User: What surface does this minibinder cover on its target, a BTB domain-containing protein from the Colletotrichum orchidearum species complex?

Target: MGNSKTTPRPMAKTCDETATPPGEVPAAVTAASLIEIPIDPDGDLILRAGSELEGAEKAFRVCSNAMRRSSVVWKKMLFGPFKESKPGSGPWIVDLPEDDPRGLEVLLRIIQTNYSKDPPKLSLTELYHLMQLANKYDMISIIPPATASTWVQVVKNLSAKDTAKGSVLAKVLYIAWELG

Starting binder: MSAREVVKEVLQSFISSDGQASLEGFEVAAVFIVKHRDSFDDEFVIRILKRILKVLPNNKKARKLLEELE

Computed backbone of the complex, before any changes:
Amino acid sequence: MGNSKTTPRPMAKTCDETATPPGEVPAAVTAASLIEIPIDPDGDLILRAGSELEGAEKAFRVCSNAMRRSSVVWKKMLFGPFKESKPGSGPWIVDLPEDDPRGLEVLLRIIQTNYSKDPPKLSLTELYHLMQLANKYDMISIIPPATASTWVQVVKNLSAKDTAKGSVLAKVLYIAWELG
Amino acid sequence: MSAREVVKEVLQSFISSDGQASLEGFEVAAVFIVKHRDSFDDEFVIRILKRILKVLPNNKKARKLLEELE
């Protein structure tokens, strides 16, 4: 996989990187175009995640004020004196090359209330990466209690069956510690 | 349920497995319990450490902590 990487501008038609209905997220197949996922279609900020990770880099359009309200870390980063703050002109784009796009997407959709009932089911590894991001951005507290309870139950059930591997146990202990 | 209670259930389930647990898993458990010793009562920590040391008799940090608690 990992080869769905960015490539030269491919086409006279450049709309292949625009946000489209589900199923349109690419993996570096053509000239590199970055799929924009409109967490908030009217958002003023684009977060580009995962360029240094295996898998597809993703771009999320979000509301900067939702970011500010959800996290002291995002507030300081986006509204402080750092390079990530709003530029004087042009689009507001922030690169997060080490951040897992899937975990970030779930957190972003939670703060935008994009999940009417339950967020998607996550694998242990996906939940582990999400929890690392939630800790990084001080977003543990914005996880809804019902969601946190559901994730704790998933982790407990896994520990009963799969903790024979140390790497699994380590992830389970980390997630349970942060969520409980 | 508090973080401590959830983690206690996970660790108890792990150490109670009938030979399914890997040596790596016991090392992970040892690192975790030594690091977070102050978050648990002595009786629990002692129980976990005794099980760990049965499998990993040469784990110095686990042995040192057990000796301090008994």

Expert: Two binder helices cover a largely hydrophobic patch formed by two target helices and their connecting loop. All structures and binding effects here are computed predictions, not measurements. Residues numbered up to 70 are the binder's; those above 150 are the target's.

User: The first trial changes Phe14 to Ile, Glu24 to Asp and Phe32 to Gln. Should that be avoided?

Expert: Phe14 rests on target Thr163 and Leu169, Glu24 on Gly166, and Phe32 on Leu173 and Trp177. Yes, predicted binding drops sharply. No reliable pose emerges, perhaps because two rings covering hydrophobic surface are gone.

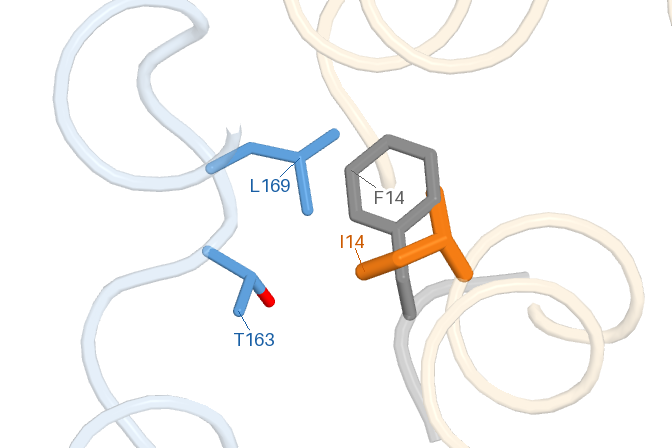
Phe14 to Ile near Thr163 and Leu169, with the old side chain gray, the new orange and target residues blue. In every panel, a dashed line is a polar contact in that particular model; a bond that most other predictions lack is treated as absent in the text.

User: Val7 to Phe, Leu11 to Ile and Ala21 to Met would impair recognition. True?

Expert: Val7 contacts Ala176 and Trp177, Leu11 contacts Leu173, and Ala21 grazes Ala164. True, predicted recognition suffers badly. The binder's placement becomes uncertain; Phe may be too bulky at position 7.

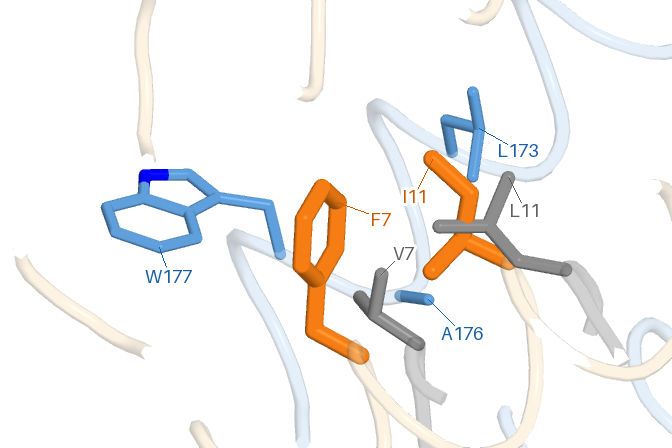
Val7 to Phe and Leu11 to Ile near Leu173, Ala176 and Trp177.

User: Do Glu9 to Ala, Phe14 to Ala and Ser22 to Gln hurt or help?

Expert: Glu9 forms a salt bridge with Lys156, Phe14 covers Thr163 and Leu169, and loop residue Ser22 hydrogen-bonds to Ala164. They hurt predicted binding greatly. No convincing complex forms, plausibly because alanines supply neither charge nor bulk.

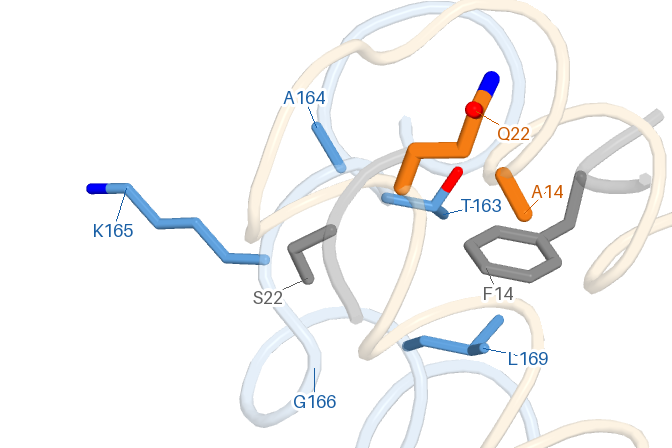
Phe14 to Ala and Ser22 to Gln, overlaid on the earlier pose near Ala164 and Leu169.

User: After Arg4 to Asn, Val6 to Leu and Val7 to Ala, is binding more or less avid?

Expert: Arg4 and Val7 lie against Trp177, and Val6 against Val152 and Lys156. More avid, the prediction suggests. Asn4 hydrogen-bonds to Trp177's backbone and touches Gly180, Leu6 adds Val155 and Ala176, and Ala7 makes only light contact. The longer Leu probably fills the patch better, though its contribution isn't isolated. This becomes the parent sequence, on which further mutations build.

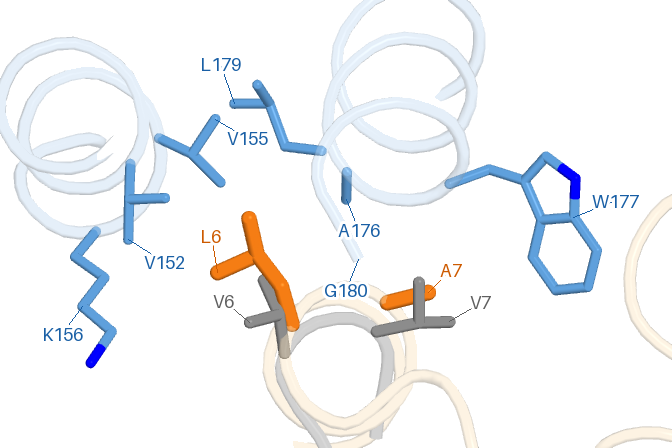
Val6 to Leu and Val7 to Ala near Val152, Val155 and Ala176.

User: Should Leu6 to Lys, Ala7 to Glu and Ser22 to Gly be avoided?

Expert: Leu6 and Ala7 face the hydrophobic patch, while Ser22 holds Ala164. Yes, computed binding falls steeply. There is no dependable pose, likely because burying charges is costly.

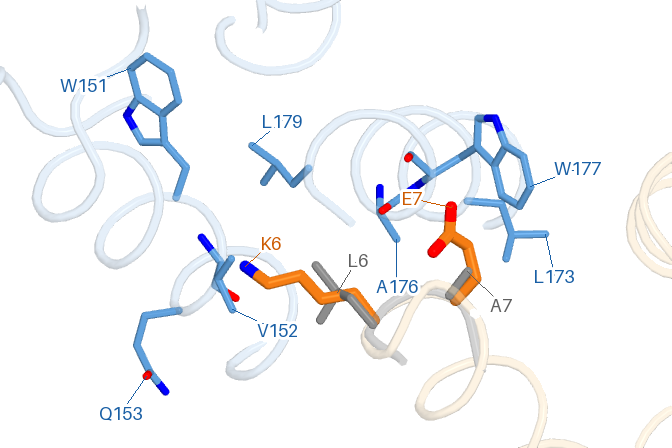
Leu6 to Lys and Ala7 to Glu, overlaid on the earlier pose near Val152 and Trp177.

User: Asn4 to Gln, Leu6 to Tyr and Phe40 to Ala would impair recognition. True?

Expert: Asn4 and Phe40 touch Trp177; Leu6 spans Val152 and Ala176. True, modelled recognition is much poorer. Gln4 preserves Asn's contacts, but Ala40 loses Trp177, and Tyr6 gives up Val152 and Ala176 while bonding to Val155's backbone. Lost packing may outweigh new contacts from Ala3.

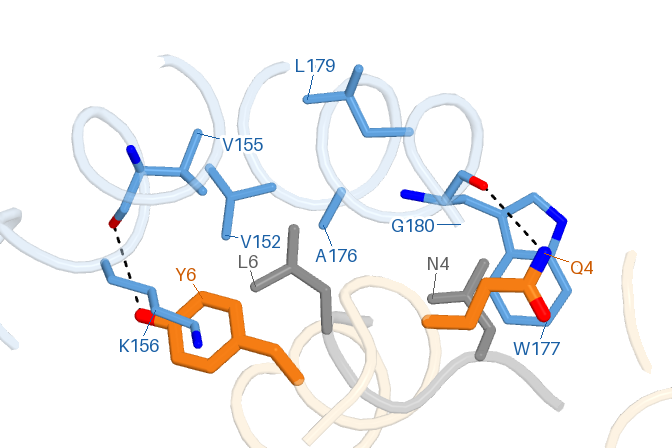
Leu6 to Tyr and Asn4 to Gln near Val155, Lys156 and Trp177.

User: Say whether Leu6 to Lys, Ala29 to Ser and Phe32 to Met hurt or help.

Expert: Leu6 sits by Val152 and Val155, Ala29 brushes Leu169, and Phe32 covers Leu173 and Trp177. They hurt predicted binding severely. No clear pose remains, with a charge at position 6 again a suspect.

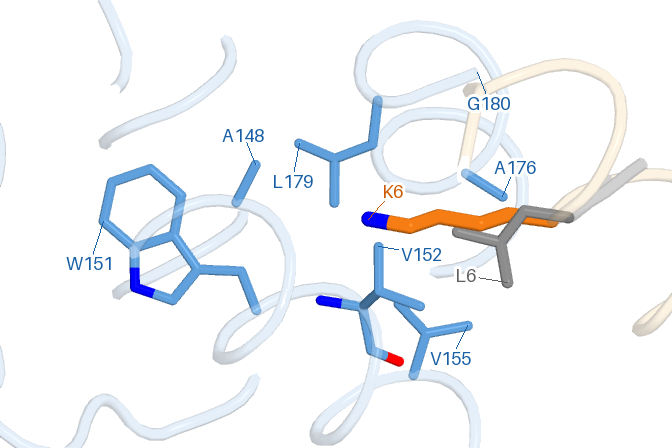
Leu6 to Lys, overlaid on the earlier pose near Val152, Val155 and Leu179.

User: Do Gln20 to Tyr, Ala21 to Val and Gly25 to Thr reduce affinity?

Expert: All three originals skim the target loop around Ala164. No, expected affinity stays about level, and the parent sequence is kept. Thr25 bonds to the Ala164 and Gly166 backbones, but Ser22 loses Ala164 and Glu24 loses Gly166, so the changes may cancel.

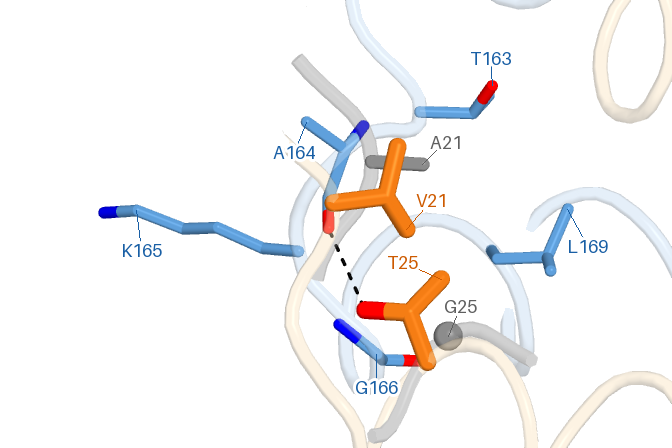
Gly25 to Thr and Ala21 to Val near Ala164 and Gly166.

User: After Leu6 to Ala, Glu9 to Arg and Phe14 to Pro, is binding more or less avid?

Expert: Leu6 fills the patch, Glu9 pairs with Lys156, and Phe14 meets Leu169. Far less avid, as modelled. The binder sits differently, with no lasting contact from these positions. Proline may disrupt the first helix, and Arg may repel Lys156.

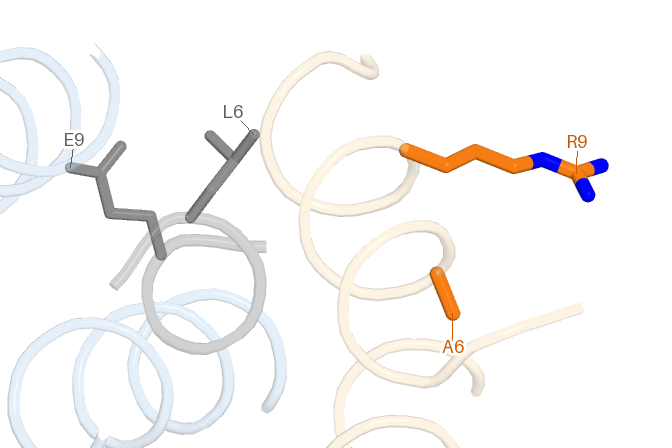
Leu6 to Ala and Glu9 to Arg, with the old binder overlaid on the new pose.

User: Should Gln20 to Met, Glu24 to Ser and His36 to Ile be avoided?

Expert: Gln20 grazes Lys161 and Ala164, Glu24 touches Gly166, and His36 touches Trp177. Yes, predicted binding drops heavily. Yet Ser24 bonds to Gly166's backbone and Ile36 still meets Trp177, so the contacts don't explain it.

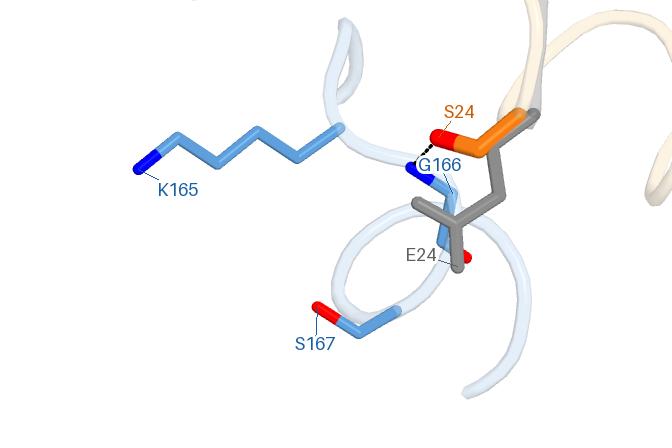
Glu24 to Ser near Lys165, Gly166 and Ser167.

User: Val10 to Trp, Gly25 to Ser and Val28 to Leu would impair recognition. True?

Expert: Val10 nestles against Val172 and Leu173, Gly25 skims the loop, and Val28 meets Gly166, Leu169 and Ala170. True, computed recognition is far worse. The pose is unresolved; enlarging all three may crowd the interface.

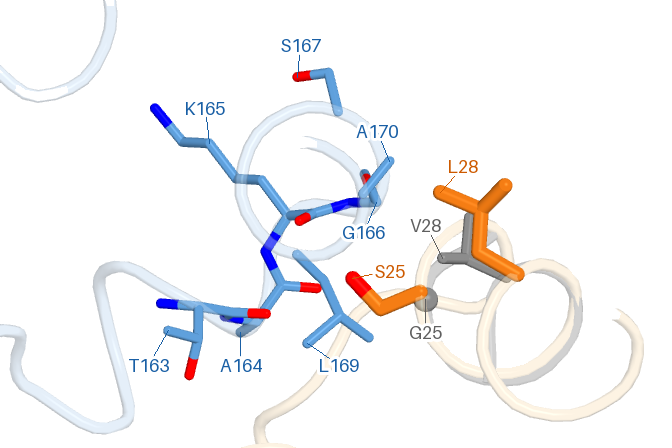
Val28 to Leu and Gly25 to Ser, overlaid on the earlier pose near Gly166, Leu169 and Ala170.

User: Do Met1 to Ser, Ser13 to Lys and Lys60 to Glu hurt or help?

Expert: Ser13 just reaches Ala160; the others have no stable target contact. They help predicted binding, giving the new parent sequence. Lys13 hydrogen-bonds to the Lys156 and Leu158 backbones. Its long, amine-tipped chain suits exposed carbonyls and is the likeliest cause, though the other mutations may contribute.

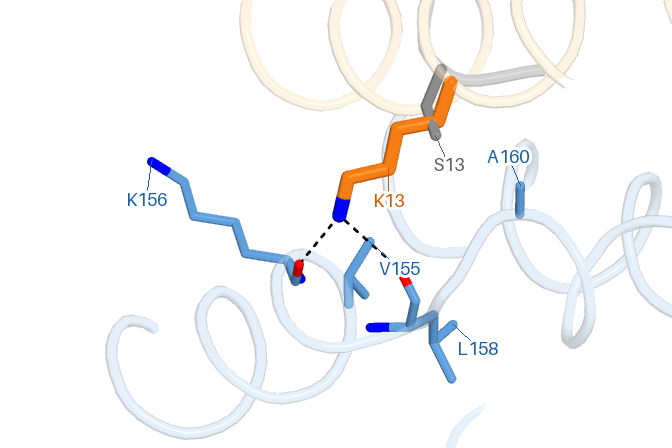
Ser13 to Lys near Lys156, Leu158 and Ala160.

User: Do Ala7 to Arg, Ala21 to Leu and Ser22 to Asn reduce affinity?

Expert: Ala7 brushes Leu173 and Ala176, Ala21 brushes Ala164, and Ser22 bonds to Ala164 and Gly166. Yes, expected affinity falls greatly. Arg7 bonds to Trp177's backbone, but the binder shifts and Asn4 loses Trp177 and Gly180, suggesting that Arg displaces it.

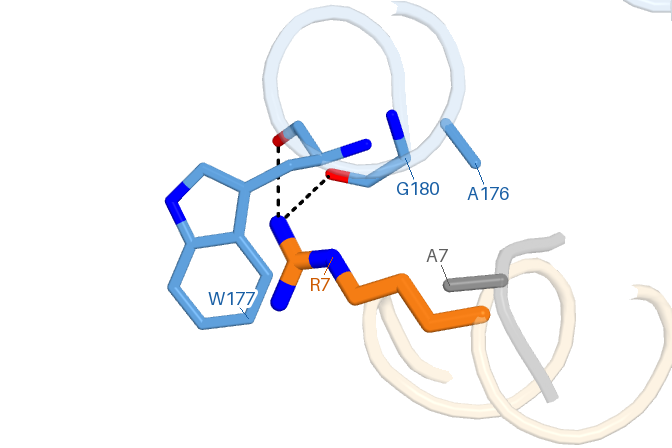
Ala7 to Arg near Ala176, Trp177 and Gly180.

User: After Asn4 to Arg, Leu6 to Val and Lys13 to Ser, is binding more or less avid?

Expert: Asn4 and Lys13 bond to target backbone, and Leu6 now also reaches Leu179. Much less avid, by prediction. These reversions lose those bonds and position 6's packing against Val152, Val155 and Leu179, supporting the trio's joint importance.

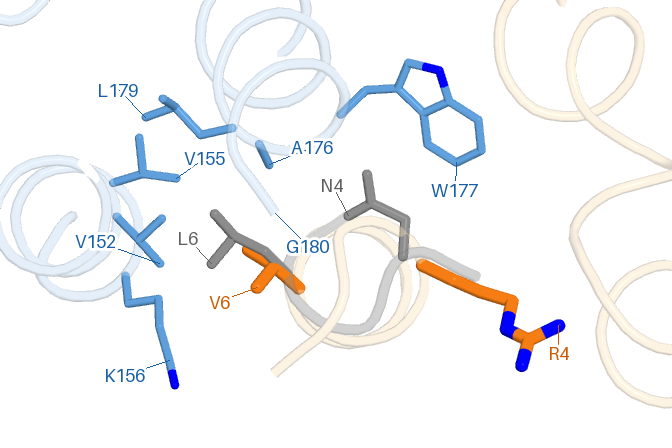
Leu6 to Val and Asn4 to Arg near Val152, Val155 and Trp177.

User: Should Val10 to Gln, Leu11 to Asp and Ala21 to Arg be avoided?

Expert: Val10 and Leu11 share Leu173, while Ala21 skims Ala164. Yes, modelled binding plunges. No trustworthy pose appears, probably because polar groups suit Leu173 poorly.

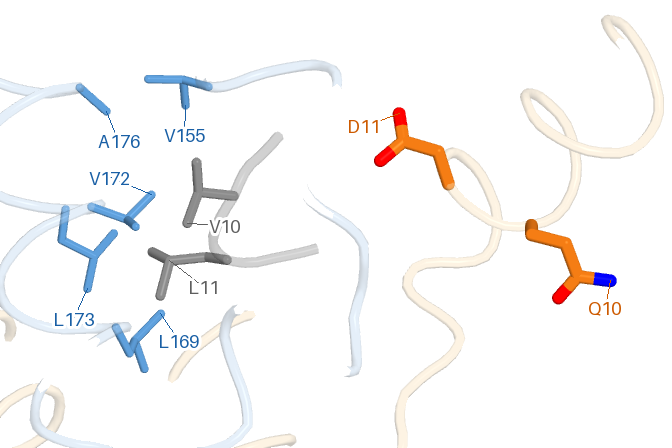
Val10 to Gln and Leu11 to Asp, overlaid on the earlier pose near Val172 and Leu173.

User: Ala7 to Glu, Phe14 to Trp and Glu24 to Arg would impair recognition. True?

Expert: Ala7 lies near Leu173, Phe14 on Leu169, and Glu24 on Gly166. True, predicted recognition deteriorates sharply. Placement is uncertain, possibly reflecting a buried charge at position 7 or an oversized ring at 14.

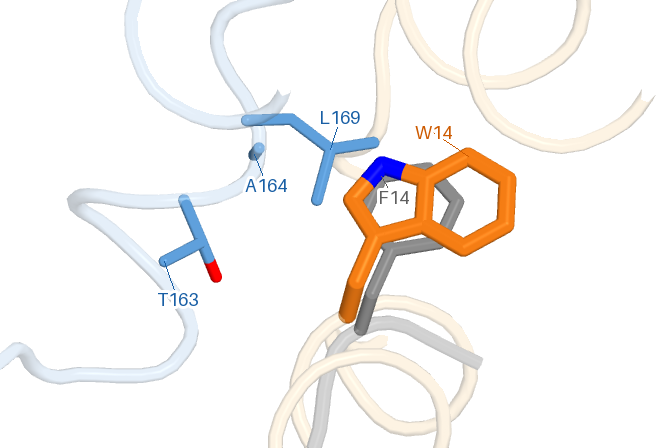
Phe14 to Trp near Thr163, Ala164 and Leu169.

User: Do Val10 to Trp, Ala21 to Gln and Ser22 to Gln hurt or help?

Expert: Val10 contacts Val172 and Leu173, Ala21 grazes Ala164, and Ser22 bonds to the target loop. They hurt predicted binding. Trp10 bonds to Val155's backbone and reaches Leu158 and Thr163, but leaves Leu173. Gln22 disengages and Lys13 loses its Lys156 bond, losses that may outweigh the gains.

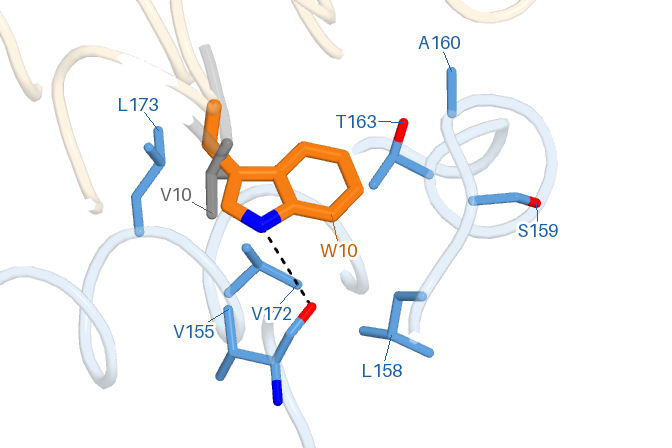
Val10 to Trp near Val155, Leu158, Val172 and Leu173.

User: Do Ala3 to Val, Glu5 to Gln and Glu24 to Lys reduce affinity?

Expert: Ala3 grazes Gly180, Glu5 has no regular partner, and Glu24 touches Gly166. No, predicted affinity is about unchanged, and the parent sequence stays. Lys24 still touches Gly166, suggesting that a negative charge isn't essential there.

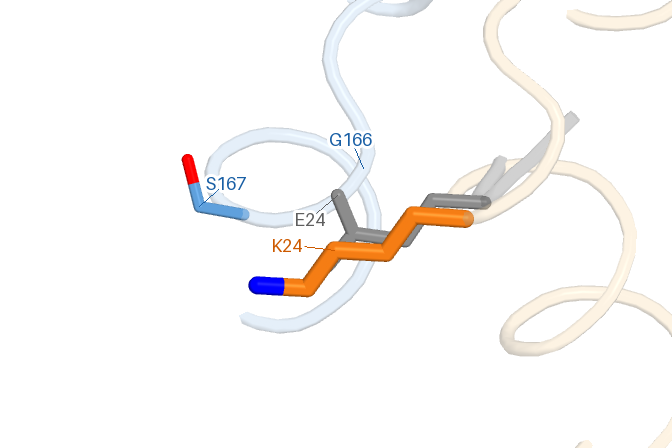
Glu24 to Lys near Gly166 and Ser167.

User: Which design is best overall, and what does this target want?

Expert: The best carries Met1 to Ser, Arg4 to Asn, Val6 to Leu, Val7 to Ala, Ser13 to Lys and Lys60 to Glu. It is predicted to bind far better than the start, with a confidently modelled interface.

Final binder: SSANELAKEVLQKFISSDGQASLEGFEVAAVFIVKHRDSFDDEFVIRILKRILKVLPNNEKARKLLEELE

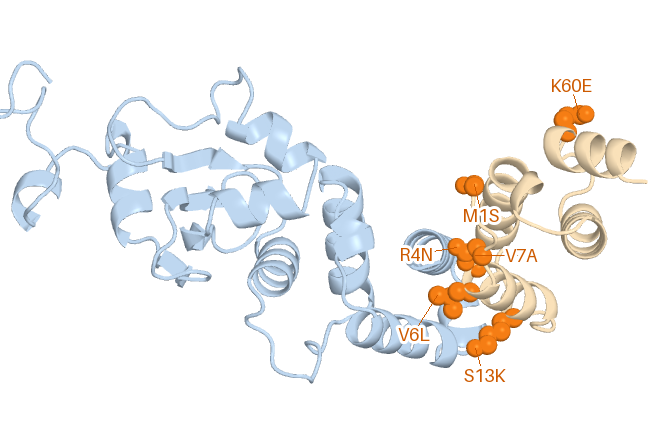
The final complex, with the target pale blue, the binder pale orange and mutated side chains as orange spheres.

The predictions favor a hydrophobic center: Leu6 against Val152, Val155, Ala176 and Leu179; Val10 and Leu11 against Leu173; Phe14 and Val28 against Leu169; and Phe32, alongside His36, against Trp177. Around it, they favor polar residues that hydrogen-bond to target backbone, namely Asn4, Lys13 and Ser22, while position 7 fares best small.

Because mutations come in groups, individual preferences remain inferences. The predictions disfavor charged or polar side chains at positions 6, 7, 10 and 11, large rings at 6, 7 and 10, and replacing Phe14 or Phe32.